Engineer: The target is a diphthamide synthase domain-containing protein: MKVAVLASGGKDSTYASWWALMQGWSLEVMITVKITGDDSMMFQLQNTEIAEFQAKSIGVEWLKVNSSGIENDEIDELEDAIREFGGALDAIVVGALRSDYQKTRIERMCERLNLISFCPLWHHSPTEHMNSLIEHGFDVRIVSVSSEGLDQRWLGEKITKESLEELTILSNKFRFNLDGEGGEFETITLDAPHFKKTIICEGEKTWNGVRGVWDITKIQLSP

The starting binder is a nanobody, numbered sequentially: QVQLVESGGGLVQAGGSLRLSCAASGRTDIIAAMGWFRQAPGKEREIVGAINWETGSTYYADSVRGRVTISRDYAQNTVYLQMNSLKPEDTAVYYCAAAEVQRSRRGGISYTYDYWGQGTQVTVSS

Modelled complex:
């Protein structure tokens, strides 16, 4: 089976690319939608260009799709890019967790393209998913926070057994999603089992009292 | 070119444990990953887990995560599947498989499981 992965640079899409390889499938391309506006119902906003370096480390083609984030335009723009890819594909793999909005739109797009859609993380337990990332050796870093209980000290923080325990306490107390599904935090992945090289990055942290970002300004692959 | 020999299957009571092993011979230098798969009667073959041969990094399917462990003896080209807390639903033929890295014409990457063992029966009684 020949697949494309929708790659945000975050933990879920990176896990989805690993999952696809472990099925014995061919990963043909990683596709990233870069949102030029301030909001999107479909796609991650922060640091999505790290996906280019993830694709280089994995050893596959990377396809960037620019989008304003306007509803319906963003899925049409993605669909056109897939249609123009020119390689044979059987399926699209996505890291969607619980968003019916995302899943339905991807499924409809795949139907129009005559492709299968796979959503391997669909409705997985947040605790099990976050632990699975650690157990499988993913280096996941928080790059944005926007929820009560998450302050600037979380920016750049690696998800480990220890930090996940603390995050779990905060998630229970402040009632945000442990896996960040609601946008409470966003992530990037700097290393995973299918990466041939680790990603090294530098950036600037900003905090406005309620929201913070780690804005990555330099990205490179390890030597 | 790669031959895989499985052992360790058998009958076990629910809640019990079983350890499968798989020895690889022949062109073992081409092995990029080793996987364990299973097929229950009337069901499709499914992955149980895999191990990257060079790094030792493991993958486990959700249906077995927390109950199985894959390990390797790199020097003897042998992979193991330790199964604990077995359930009747784990009853299946278990296969060892070996994968090479392959590339598509467009440069896509896959771990292609082209080499398979004969399978070993695991039966979990209630």
């Amino acid at each position: 089976m020949k697949v494309a992965v929708l790659a945000s640079g975050g933990k879920d899409s990176t896990y989805a690319s690993w999952w696809a390889l472990m099925q014995g499938w061919s990963l043909e391309v990683m596709i990233t939608v870069k949102i030029t506006g301030d909001d999107s119902m479909m796609f991650q906003l922060q640091n999505t260009e790290i996906a280019e370096f993830q694709a280089k480390s994995i050893g596959v083609e990377w396809l960037k799709v620019n989008s304003s984030g306007i509803e319906n335009d963003e899925i049409d723009e993605l669909e056109d890019a897939i249609r123009e890819f020119g390689g044979a594909l059987d399926a699209i793999v996505v890291g969607a967790l619980r968003s019916d909005y995302q899943k339905t739109r991807i499924e409809r797009m795949c139907e129009r393209l005559n492709l299968i859609s796979f959503c391997p993380l669909w409705h997985h337990s947040p605790t099990e998913h976050m632990n699975s990332l650690i157990e499988h050796g993913f280096d996941v870093r928080i790059v944005s926070v926007s929820s009560e209980g998450l302050d600037q000290r979380w920016l750049g923080e690696k998800i480990t057994k220890e930090s996940l325990e603390e995050l779990t306490i905060l998630s229970n107390k402040f009632r945000f999603n442990l896996d960040g599904e609601g946008g409470e935090f966003e992530t990037i992945t700097l290393d995973a089992p299918h990466f041939k090289k680790t990603i090294i990055c530098e950036g600037e942290k900003t905090w406005n009292g309620v929201r913070g970002v780690w804005d990555i300004t330099k990205i490179q692959l390890s030597p | 070119q790669v031959q895989l020999v499985e052992s360790g299957g058998g009958l076990v009571q629910a809640g019990g444990s079983l350890r499968l092993s798989c020895a690889a011979s022949g062109r073992t230098d081409i092995i990029a990953a080793m996987g364990w798969f299973r097929q229950a009667p009337g069901k499709e073959r499914e992955i149980v887990g895999a191990i990257n041969w060079e790094t030792g990094s493991t993958y486990y399917a959700d249906s077995v995560r927390g109950r199985v462990t894959i390990s390797r003896d790199y020097a003897q080209n042998t992979v193991y599947l330790q199964m604990n807390s077995l359930k009747p639903e784990d009853t299946a033929v278990y296969y060892c498989a070996a994968a090479e890295v392959q590339r598509s014409r467009r440069g896509g990457i896959s771990y292609t499981y082209d080499y398979w063992g004969q399978g070993t029966q695991v039966t979990v009684s209630s």

Where do they meet?

Analyst: On target helices and loops, around W18 to E28 and I58 to E61, with H124, E128, H136, P193 and K196 nearby. The binder uses CDR2, CDR3 and some framework. All structures and binding changes here are computed, not measured in the lab.

Engineer: Rate the binder swap G108→R as positive, negative or null for affinity.

Analyst: Negative, by prediction. G108 in CDR3 only grazes target S26, L27 and E28, and the variant has no reliable pose. Arginine may be too bulky there.

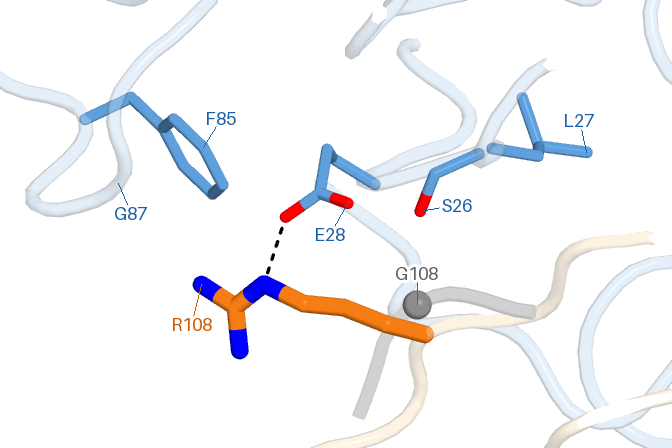
G108→R near target S26, L27 and E28, with the old residue gray, the new orange and the target's blue. Each close-up shows one of several predicted models, with close polar atoms joined by dashes; the text follows the consensus of the predictions, so the two can differ.

Engineer: What would you expect from N52→S?

Analyst: Expect roughly unchanged binding. N52 in CDR2 has no stable contact, and serine only brushes target M22. The starting sequence remains the working design.

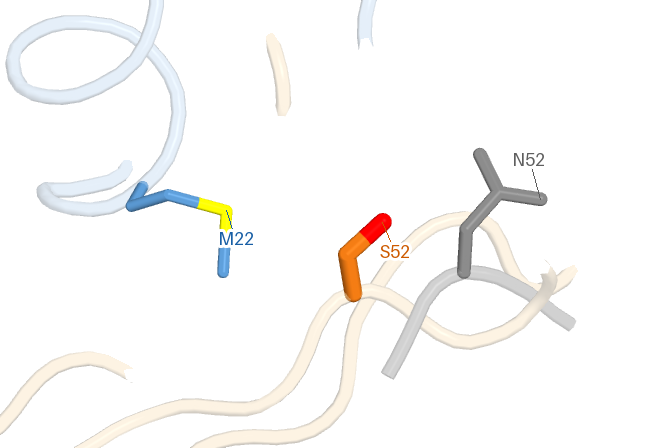
N52→S beside target M22.

Engineer: Would S104→A hurt?

Analyst: Yes, it's predicted to hurt. S104 in CDR3 hydrogen-bonds to target E28. Alanine lacks the hydroxyl, a plausible cause, though the variant's pose is uncertain.

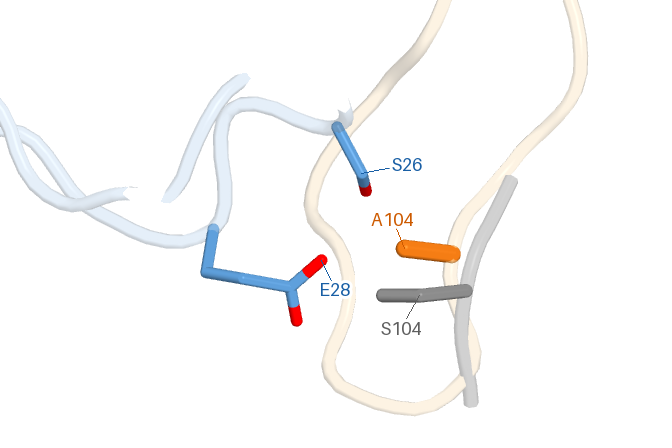
S104→A with target S26 and E28.

Engineer: How do you rate Y59→T/G108→S?

Analyst: Strongly positive in the prediction, and this becomes the working design. In CDR2, Y59 rests against target W18, W19 and M22 and hydrogen-bonds to Q23; threonine keeps the W18 and M22 contacts. Binder S108 now lies against target E28.

Elsewhere, binder I47 gains contact with target Q23, and binder A50 and N52 with target M22, while binder R103, S104 and R106 lose hydrogen bonds. The smaller threonine may let CDR2 settle closer, but neither swap can be credited alone.

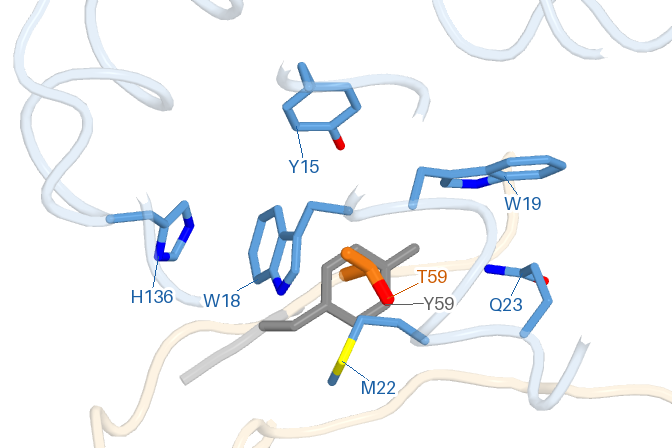
Y59→T among target W18, W19, M22 and Q23.

Engineer: What should I expect from A50→W/I109→Y?

Analyst: Expect much weaker binding. A50 in CDR2 touches target M22, while I109 in CDR3 nestles among target L21, L27, I58 and V60. Either larger ring could crowd its site, but the variant has no dependable pose to show it.

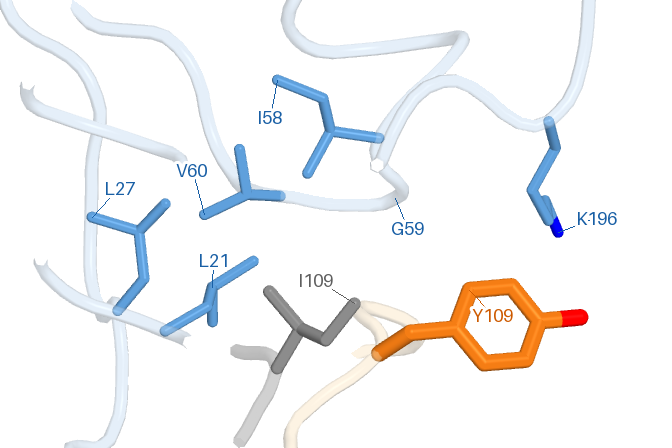
I109→Y laid onto the working design's pose, near target L21, L27, I58 and V60.

Engineer: Would I51→N/S108→W hurt?

Analyst: Yes, it's predicted to hurt badly. I51 in CDR2 scarcely reaches target M22, and binder S108 meets target E28; the new contacts are uncertain. Asparagine might unsettle the nanobody's core, or tryptophan might not fit.

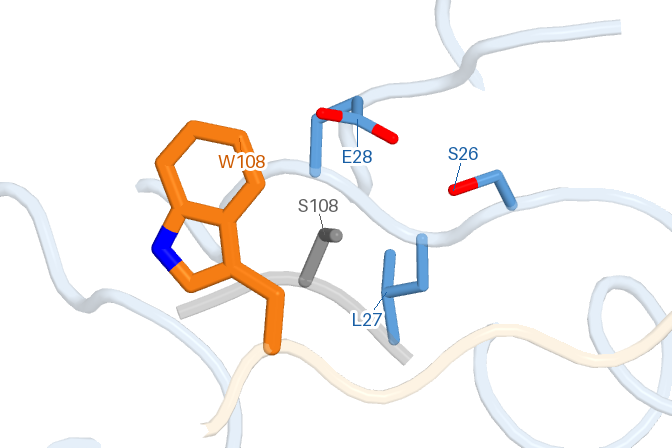
S108→W overlaid on the working design's pose, by target S26, L27 and E28.

Engineer: Is R103→E positive, negative or null?

Analyst: Null, by prediction. In CDR3, R103 sits near the likewise positive target K196. Glutamate makes a salt bridge with it, but binder I109 loses contact with target L21. The effects may cancel, and the swap isn't kept.

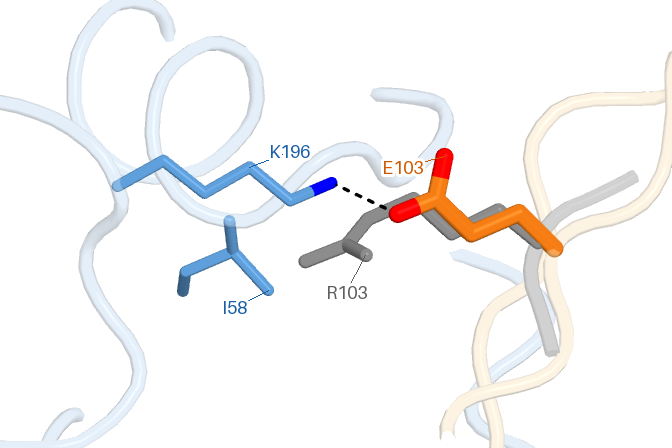
R103→E with target I58 and K196.

Engineer: What would you expect from I109→T?

Analyst: Expect far weaker binding. Binder I109 fills the hydrophobic patch of target L21, L27, I58 and V60, and pairs backbone to backbone with L27. Threonine yields no trustworthy pose; being smaller and polar, it probably covers that patch poorly.

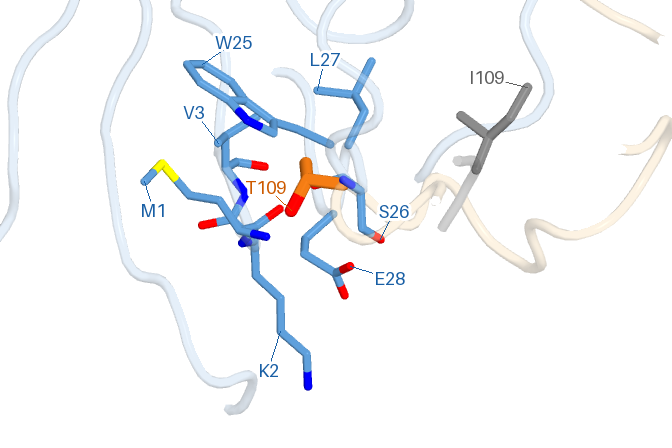
I109→T placed on the working design's pose, near target W25, S26 and L27.

Engineer: Would Y111→R hurt how the binder sticks?

Analyst: Yes, a large loss is predicted. Y111 in CDR3 leans on target L21 and M22. Arginine's placement is unclear, but a flexible, charged chain seems a poor match for those nonpolar residues.

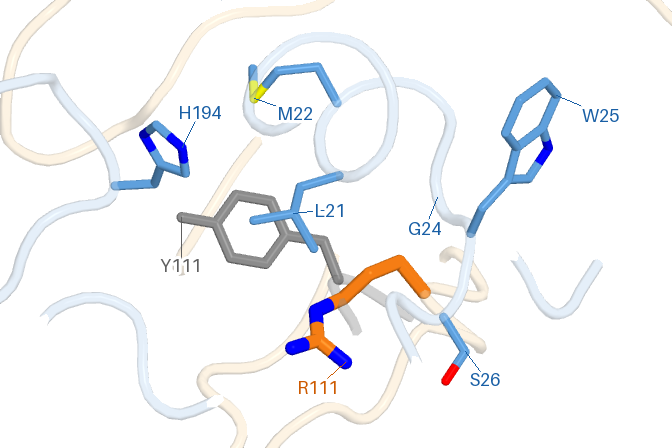
Y111→R laid onto the working design's pose, beside target L21 and M22.

Engineer: Rate Y111→Q, then.

Analyst: Strongly negative as modelled, again without a reliable pose. Glutamine is neutral, so charge alone can't explain both trials. Losing the aromatic ring against target L21 and M22 is the likelier shared cause.

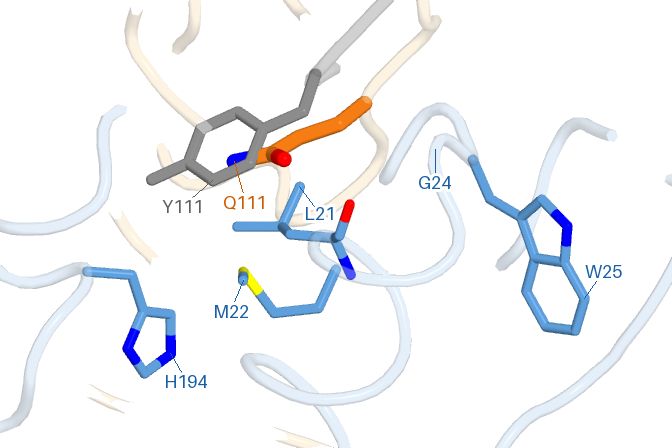
Y111→Q overlaid on the working design's pose, beside target L21 and M22.

Engineer: What would D114→K do?

Analyst: Expect stronger binding, and the swap joins the working design. Neither residue at this CDR3 position steadily touches the target, so contacts don't explain why the charge reversal helps.

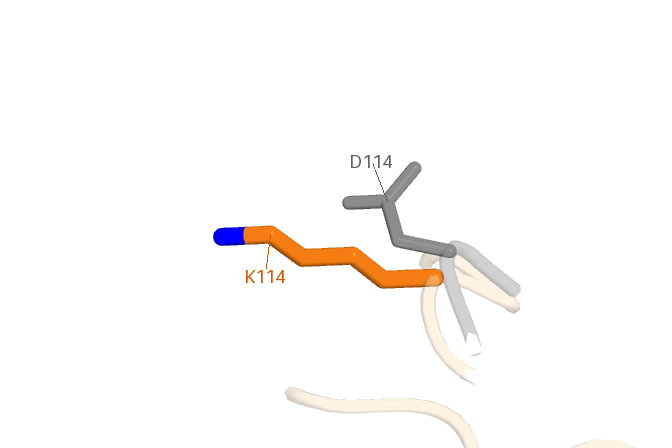
D114→K, with no target residue close enough to draw.

Engineer: Would T58→L/S108→A hurt?

Analyst: Yes, it's predicted to hurt greatly. In CDR2, leucine keeps T58's backbone hydrogen bond to target H136 and adds packing there. Alanine, like binder S108, touches target E28. These contacts don't account for the drop. Both swaps remove a hydroxyl, and either might matter.

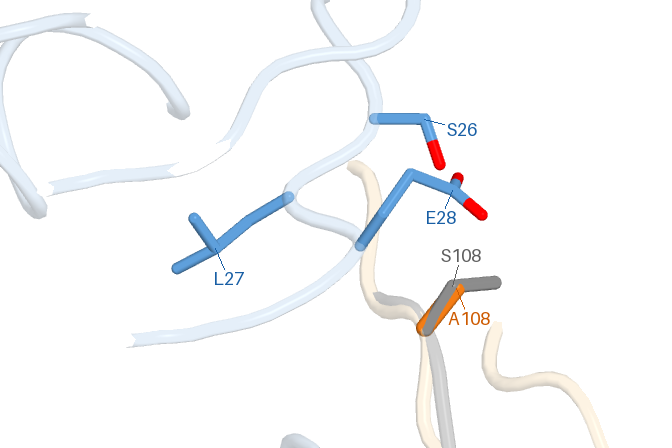
S108→A near target S26, L27 and E28.

Engineer: How does N52→S rate on the current working design?

Analyst: Positive, by prediction, so it's carried forward. Binder N52 now presses on target M22, whereas serine only skims M22 and P193. Perhaps a smaller residue helps once CDR2 sits against M22, which would fit the null result on the starting sequence.

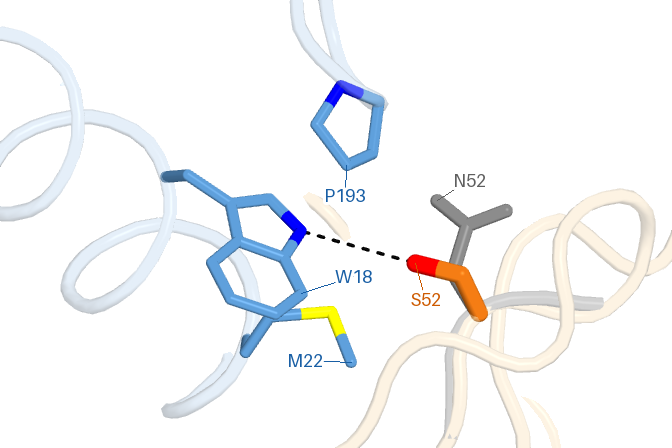
N52→S with target W18, M22 and P193.

Engineer: What do you expect from Y113→H?

Analyst: Expect weaker binding. Y113 in CDR3 hydrogen-bonds to the backbone of target M22 and covers Q23 and G24. Histidine loses that bond and hardly reaches them, probably because it's shorter. A new hydrogen bond from binder S57 to target H136 apparently doesn't compensate.

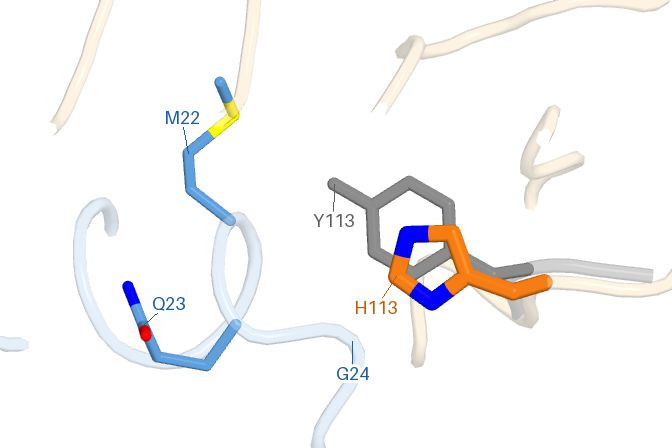
Y113→H beside target M22, Q23 and G24.

Engineer: Which design is best overall?

Analyst: The one carrying N52→S/Y59→T/G108→S/D114→K: QVQLVESGGGLVQAGGSLRLSCAASGRTDIIAAMGWFRQAPGKEREIVGAISWETGSTTYADSVRGRVTISRDYAQNTVYLQMNSLKPEDTAVYYCAAAEVQRSRRGSISYTYKYWGQGTQVTVSS

It's predicted to bind far better than the start, with a confidently modelled interface.

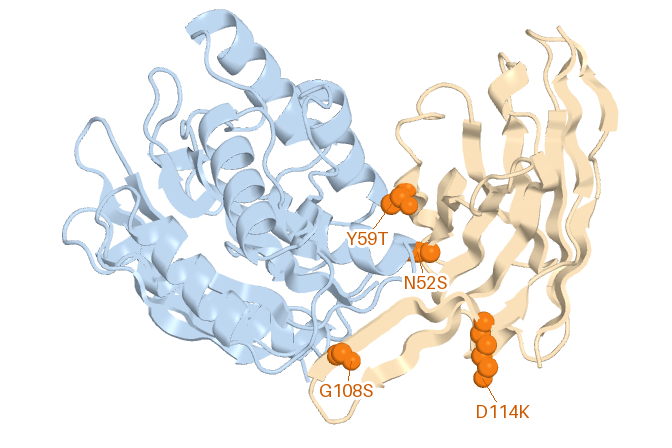
The final complex, target pale blue and binder pale orange, with side chains changed from the start as orange spheres.

Engineer: So what does this target want from a binder?

Analyst: The predictions favor hydrophobic and aromatic CDR3 anchors: isoleucine at 109 for target L21, L27, I58 and V60, tyrosine at 111 for target L21 and M22, and tyrosine at 113 to reach M22's backbone. They also favor compact binder residues around M22, namely A50, S52 and T59, and S108 beside target E28, though of these only S52 is assessed alone. Lysine at 114 helps for unclear reasons.

Polar contacts complete the site: binder D62 with target H124, binder R65 with target E128, and the backbones of binder T58, G107 and I109 with target H136, E61 and L27, respectively.

The predictions argue against shorter or more polar replacements for the anchors and, more tentatively, against bulk at 50 or 108. An added salt bridge or packing contact doesn't by itself mean better predicted binding.